The target is a bacterial ribonuclease P protein component.

Target sequence: MSQIVTLKKNYQFRRVFRYGQSYATKYIVLFVLENSLNINRVGFSVGKKVGNSVTRNRVKRLLREVYRLNNPNMMQGYDLILLARFRADELDYHKCQREFIRLTKKSKLLQKNVI

Starting nanobody, numbered sequentially along the chain: EVQLVESGGGLVQPGGSLTLSCAASGFDIGGYFMAWYRQAPGKKRELVAGIIGRHITDYMDSVKGRFTISRDNAKNSVYLQMNSLRAEDTAVYYCAAEDLSHLSYTYWGQGTLVTVSS

Structure prediction before any mutation:
Amino acid sequence: MSQIVTLKKNYQFRRVFRYGQSYATKYIVLFVLENSLNINRVGFSVGKKVGNSVTRNRVKRLLREVYRLNNPNMMQGYDLILLARFRADELDYHKCQREFIRLTKKSKLLQKNVI
Amino acid sequence: EVQLVESGGGLVQPGGSLTLSCAASGFDIGGYFMAWYRQAPGKKRELVAGIIGRHITDYMDSVKGRFTISRDNAKNSVYLQMNSLRAEDTAVYYCAAEDLSHLSYTYWGQGTLVTVSS
């Protein structure tokens, strides 16, 4: 199974939130901060305002899966956070994929040679 | 020591305006989801408005268009401009700072009372 590299430490999240550029859609915010690596690292943030633990886990799983499938087609070298907005309980896979692709375009993370 | 101190609450007539302020100390708000919650007597505390990053805002439906959240990271402060106030806006308003990491800590202020009454 392909694996994603994740942000693990609170200071990594805080650095990306503090210094990263942010891009938003109706359901999701993407934070982007250059790192000194040649890979992307991702954090997922799904707060209690999104819903109960079942809902939050479902939303986090959607974000993780959509990221995992799309990361190979993305520019590398960034610390990223995908943050669920207030209404993210309305997400399904198709909405999440559409929102994610929109965010990669807004942030210019989509590789130009992948069509 | 982490502190959030709200101010600006008071008594106001329907249709009036108030500006709430929240001054933070002991931490840098720039890395946090900053929010205003409110709690009316006999009701659960509810999210009123939140601000993510510099410009991304979320509002509960009943205040959208009337309330504006903003932040000033240089002053380590968050604001809620409340216009066209209604009786149902009467509540204690709380400033909150949510750590958006995996662990999701929330720091709370003590609250400031807003009363909308003739």
């Amino acid at each position: 199974m392909s694996q994603i590299v994740t942000l693990k430490k609170n200071y990594q999240f805080r650095r990306v939130f503090r210094y990263g550029q942010s891009y938003a859609t109706k359901y999701i915010v993407l934070f982007v901060l250059e790192n000194s690596l040649n890979i992307n690292r991702v954090g997922f943030s799904v707060g209690k305002k999104v819903g109960n633990s079942v809902t939050r886990n479902r939303v986090k799983r959607l974000l993780r899966e959509v990221y995992r499938l799309n990361n190979p087609n993305m520019m590398q070298g960034y610390d990223l956070i995908l943050l669920a907005r207030f209404r993210a309980d309305e997400l399904d896979y198709h909405k999440c994929q559409r929102e994610f692709i929109r965010l990669t375009k807004k942030s210019k993370l989509l590789q130009k040679n992948v069509i | 020591e982490v502190q959030l101190v709200e101010s600006g609450g008071g008594l106001v007539q329907p249709g009036g305006s108030l500006t709430l302020s929240c001054a933070a100390s002991g931490f840098d708000i720039g890395g946090y989801f900053m929010a205003w919650y409110r709690q009316a007597p006999g009701k659960k505390r509810e999210l009123v408005a939140g601000i993510i990053g510099r410009h991304i805002t979320d509002y509960m439906d009943s205040v959208k268009g009337r309330f504006t959240i903003s932040r000033d990271n240089a002053k380590n402060s968050v604001y809620l401009q409340m216009n066209s106030l209604r009786a149902e806006d009467t509540a204690v308003y709380y400033c909150a700072a949510e750590d958006l990491s995996h662990l999701s800590y929330t720091y709370w202020g003590q609250g400031t009372l807003v009363t909308v009454s003739s």

All structures and mutation effects here are computed, not measured at the bench.

## Variant 1: F33Y

F33Y in the binder is expected to raise affinity for the target. This CDR1 ring lies against target K49 with or without the hydroxyl. Elsewhere, binder H102 gains a hydrogen bond to the backbone of target L7 and a contact with target F13, so the benefit may be indirect. This variant becomes the running best.

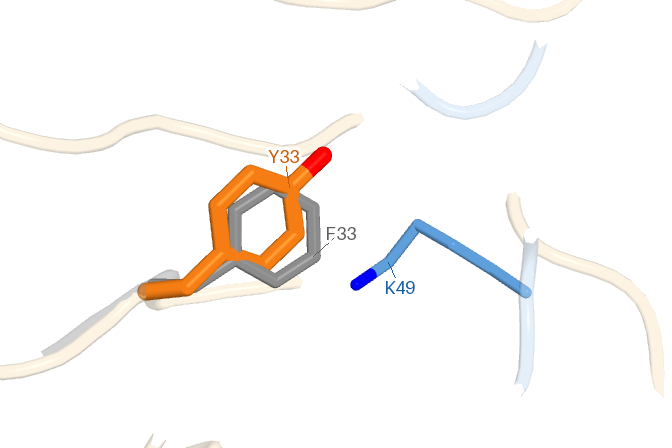
F33Y beside target K49, with the old side chain in gray, the new one in orange and the target in blue. The close-ups each come from a single predicted structure, whose polar contacts are dashed; the text goes by what most predictions agree on, which may be fewer bonds.

## Variant 2: G31D

For G31D, the predicted call is no difference. The CDR1 glycine only grazes the target, whereas aspartate forms salt bridges with target R14 and R18. However, binder Y32 and D99 lose their hold on R14, and binder I56 leaves target S22. The gains and losses probably cancel, and G31 stays.

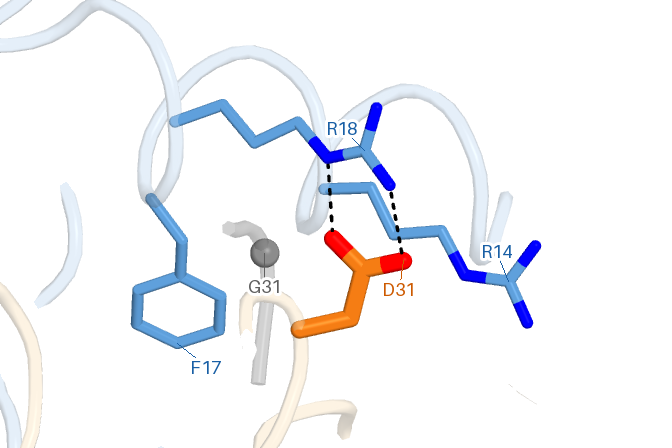
G31D with target R14, F17 and R18.

## Variant 3: L100E

Here is the prediction for L100E: binding is flat. This CDR3 leucine rests on target F17 and makes a backbone hydrogen bond to target S45. Glutamate keeps both, adding contact with target L83, another hydrogen bond to S45 and a salt bridge to target K49. The cost of partly burying a charge, or the loss of binder H102's contacts, may offset these. L100 stays.

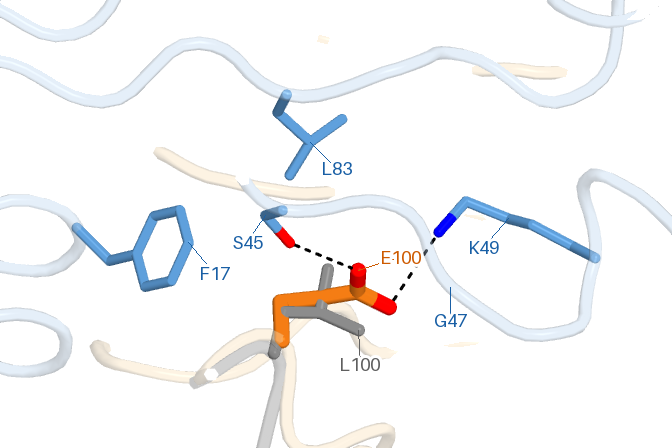
L100E among target F17, S45, G47, K49 and L83.

## Variant 4: D28N

Modelled binding after D28N is about the same. Removing this CDR1 charge reduces a salt bridge with target R18 to simple packing, and binder E98 also loses its bridge to target K49. The contacts don't explain why that costs so little. The running best is unchanged.

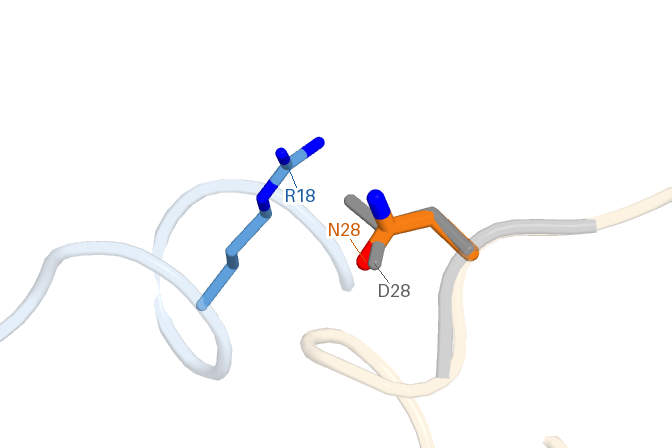
D28N next to target R18.

## Variant 5: L100M

If we introduce L100M, what we expect is steady binding. Methionine keeps leucine's contacts and also lies against target S45 and L83. Binder I52 and I56 pick up target V29 and A24 respectively, while binder H102 lets go of target L7 and F13. It looks like an even trade, and the mutation is not kept.

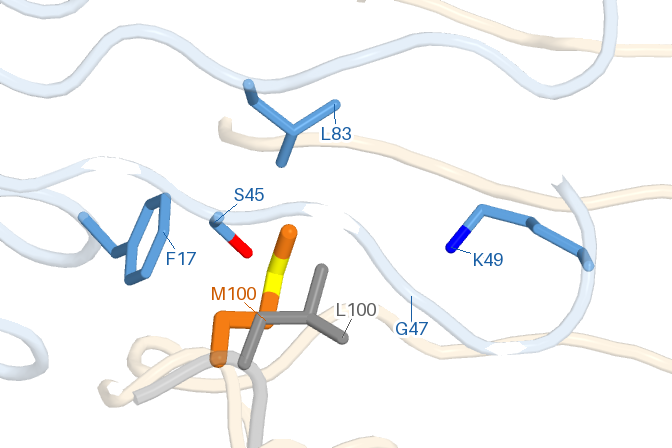
L100M with target F17, S45, G47, K49 and L83.

## Variant 6: E98L

E98L is expected to lower affinity for the target. The CDR3 glutamate pairs with target K49, while leucine finds no lasting partner, and binder Y33 comes off that lysine too. Binder H102 swaps partners and binder L103 reaches target V46 and G47, but this apparently cannot replace the grip on K49. E98 stays.

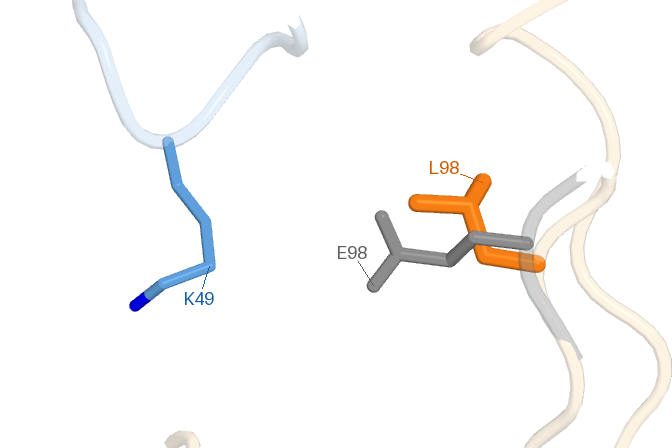
E98L near target K49.

## Variant 7: I52V

I52V gets a computed call of better. In CDR2, isoleucine touches target F17, F31 and L83. The shorter valine keeps only the aromatic pair, and binder H102 loses its hydrogen bond to target L7. Valine may fit this hydrophobic patch more comfortably, though the contacts alone show no reason for a gain. I52V joins F33Y in the running best.

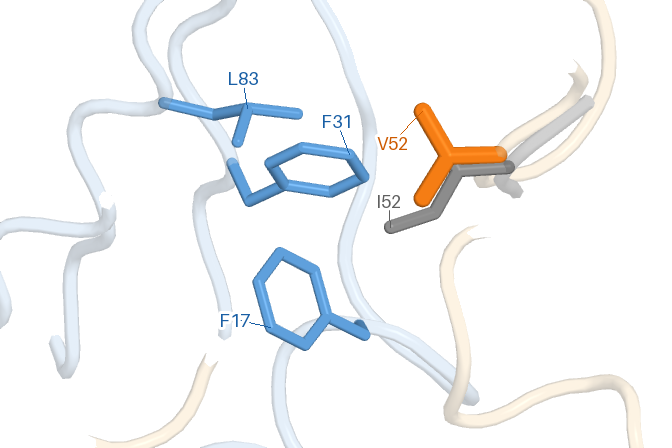
I52V with target F17, F31 and L83.

## Variant 8: T57D

The prediction for T57D is that binding is down. Both residues at this CDR2 position make the same backbone hydrogen bond to target R85, so the contacts leave the drop unexplained. Aspartate gains no salt bridge with that arginine, and T57 stays.

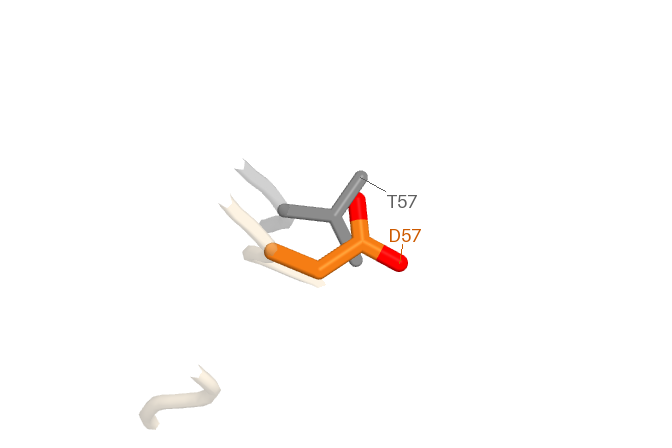
T57D, with no target residue close enough to draw.

## Variant 9: S101I

Predicted binding after S101I is weaker. The CDR3 serine nestles against target N10 and F13 and hydrogen bonds to N10. Isoleucine keeps the packing and extends it to target R14, but cannot make that bond. Since binder Y32, V52 and I56 also gain contacts, the lost hydroxyl or added bulk is the likely problem. S101 stays.

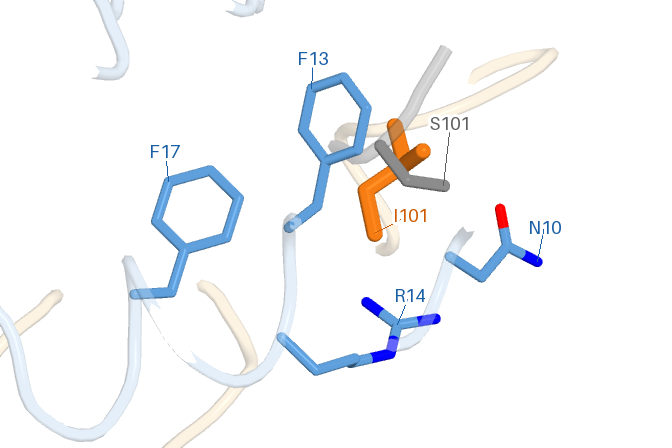
S101I among target N10, F13, R14 and F17.

## Variant 10: Y59M

If we introduce Y59M, we can expect looser binding. Tyrosine and methionine both just brush target F86 from CDR2, so the contacts offer no explanation. The running best keeps Y59.

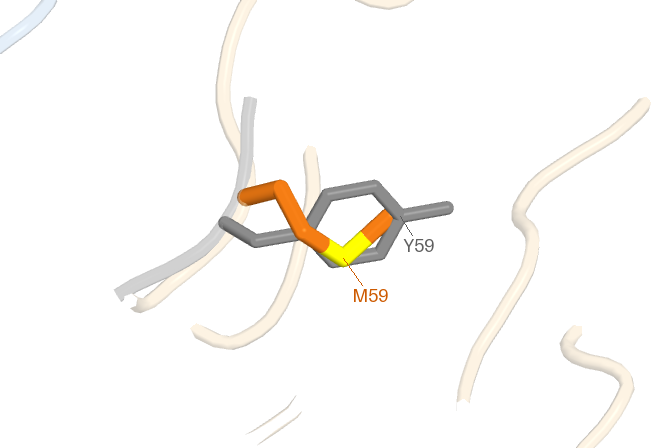
Y59M, with no target residue within drawing range.

## Variant 11: L103T

L103T in the binder is expected to increase affinity. This CDR3 leucine has no stable contact with the target, and threonine only skims target N10. A smaller, polar residue may suit a spot where leucine has no target surface to cover, but that is an inference. L103T is carried forward with F33Y+I52V.

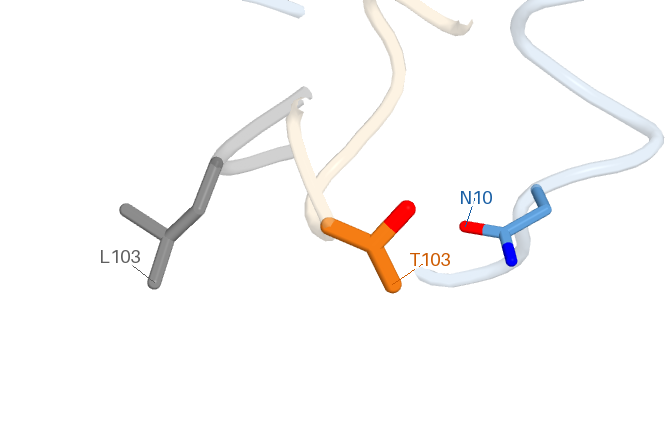
L103T near target N10.

## Variant 12: Y59T

For Y59T, the modelled call is no difference. Tyrosine lies at the fringe of target F86 and R87. Threonine keeps a glancing contact with F86, and binder M60 now settles against that ring. This might be why threonine fares better here than methionine, but the mutation is not kept.

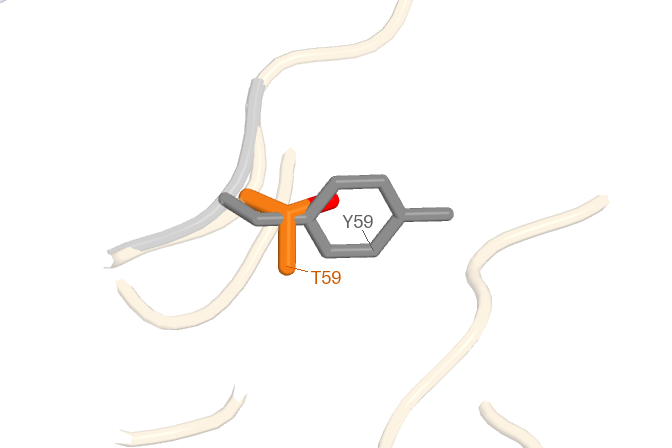
Y59T, with no target residue near enough to show.

## Variant 13: G30Q

Here is the call for G30Q: predicted binding is flat. The CDR1 glycine hardly reaches target F17 and R18, while glutamine leans on R18. The added contact brings no clear benefit, so G30 stays.

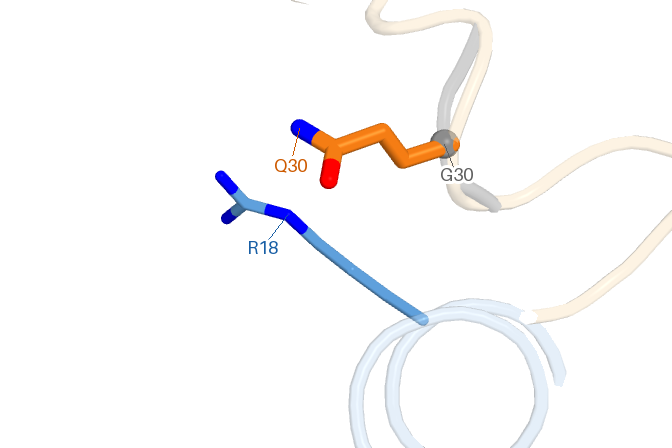
G30Q beside target R18.

## Variant 14: L100V

Binding after L100V is predicted to be weaker. Valine retains the contact with target F17 and the backbone bond to target S45. Binder V52 gains target L83, and binder I56 shifts from target S22 to A24. Given that glutamate and methionine are tolerated, a short side chain branching next to the backbone may fill this space poorly. L100 stays.

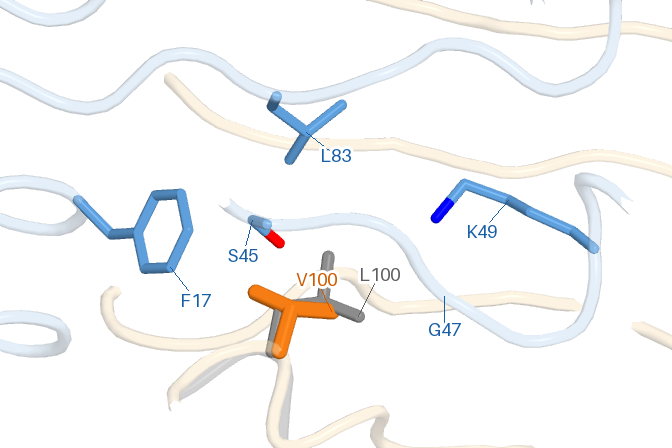
L100V among target F17, S45, G47, K49 and L83.

## Variant 15: T57Y

With T57Y, what we expect to see is steady binding. The hydrogen bond to target R85 is a backbone one and survives the swap. A large ring is tolerated where aspartate is not, which suggests that charge or backbone preference matters more than size. The running best keeps T57.

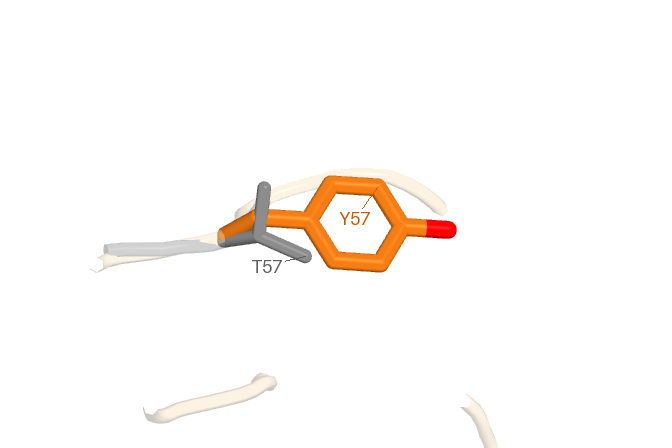
T57Y, with no target residue close enough to appear.

## Variant 16: L100Y

L100Y is expected to reduce affinity for the target. Tyrosine preserves leucine's contacts and adds packing against target S45 and L83, just as the tolerated methionine does. The difference may be shape, since a rigid ring adapts less easily than a flexible chain. The mutation is dropped.

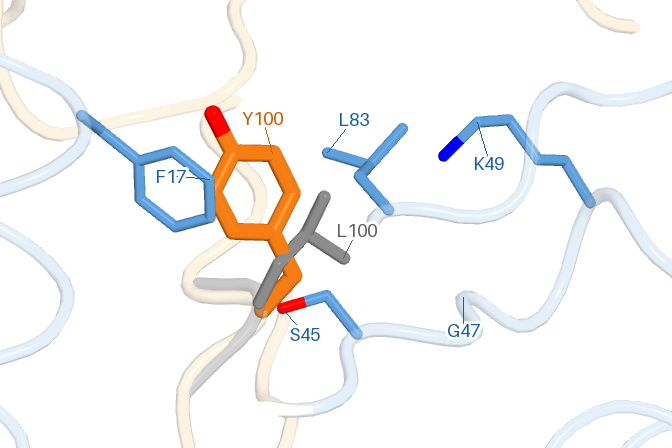
L100Y with target F17, S45, G47, K49 and L83.

## Variant 17: G30V

G30V gets a predicted call of worse. Like glutamine, valine rests on target R18, which glycine scarcely meets, so that contact doesn't account for the result. Branching close to the backbone may strain CDR1 in a way that glycine and glutamine avoid. G30 stays.

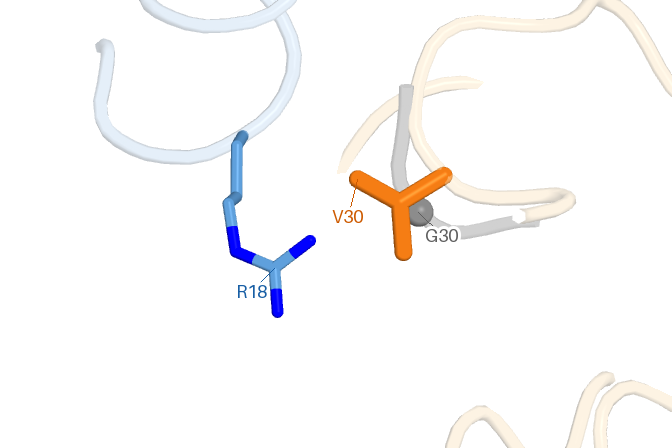
G30V next to target R18.

## Variant 18: E98T

Here is the prediction for E98T: binding is down. Threonine gives up the salt bridge to target K49 and makes no persistent contact of its own. Binder Y33 switches from packing against K49 to hydrogen bonding with it, binder D58 bridges to it, and binder D61 loses target R87. As with E98L, the rearrangement seems a poor substitute for glutamate, so E98 stays.

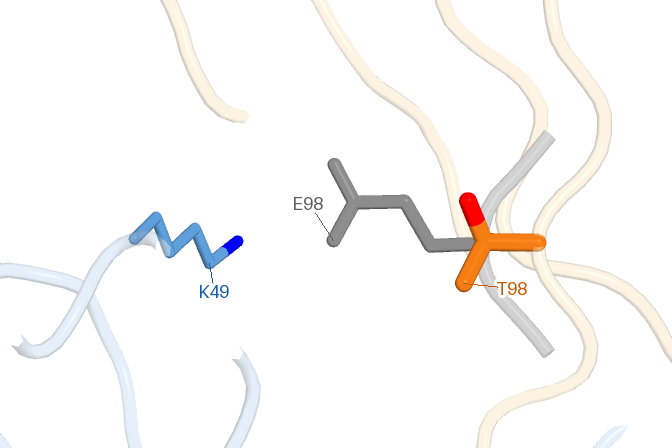
E98T near target K49.

## What this target wants

The best design overall is F33Y+I52V+L103T. It is predicted to bind far better than the start, and its interface is modelled with confidence.

Final sequence: EVQLVESGGGLVQPGGSLTLSCAASGFDIGGYYMAWYRQAPGKKRELVAGIVGRHITDYMDSVKGRFTISRDNAKNSVYLQMNSLRAEDTAVYYCAAEDLSHTSYTYWGQGTLVTVSS

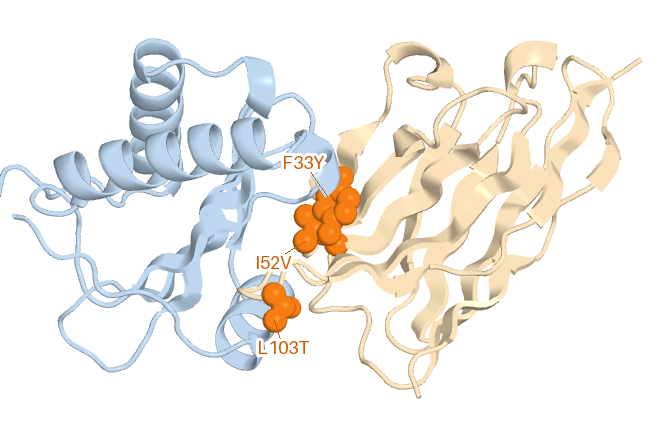
The final complex, with the target in pale blue, the binder in pale orange and the side chains of F33Y+I52V+L103T as orange spheres.

The predictions favor a binder that covers the target's hydrophobic patch with moderately sized side chains and meets its basic residues with acids. Binder V52 and L100 share target F17, with V52 also on target F31 and binder I56 on target S22 and V29. Valine is preferred to isoleucine at 52, while position 100 suits leucine or a long, flexible chain.

Among the acids, binder E98 has the clearest support, holding target K49 alongside binder Y33. Binder D28, D58, D61 and D99 pair with target R18, R85, R87 and R14 respectively, although the charge at 28 appears dispensable and the others are untested. Small hydroxyl-bearing residues are favored in CDR3 near target N10: serine at 101, which hydrogen bonds to it, and threonine at 103.

On the binder, the predictions argue against removing the charge at 98, and against valine or tyrosine at 100, isoleucine at 101, valine at 30, aspartate at 57 and methionine at 59. Extra contacts alone are a poor guide, as even new salt bridges from positions 31 and 100 bring no predicted gain.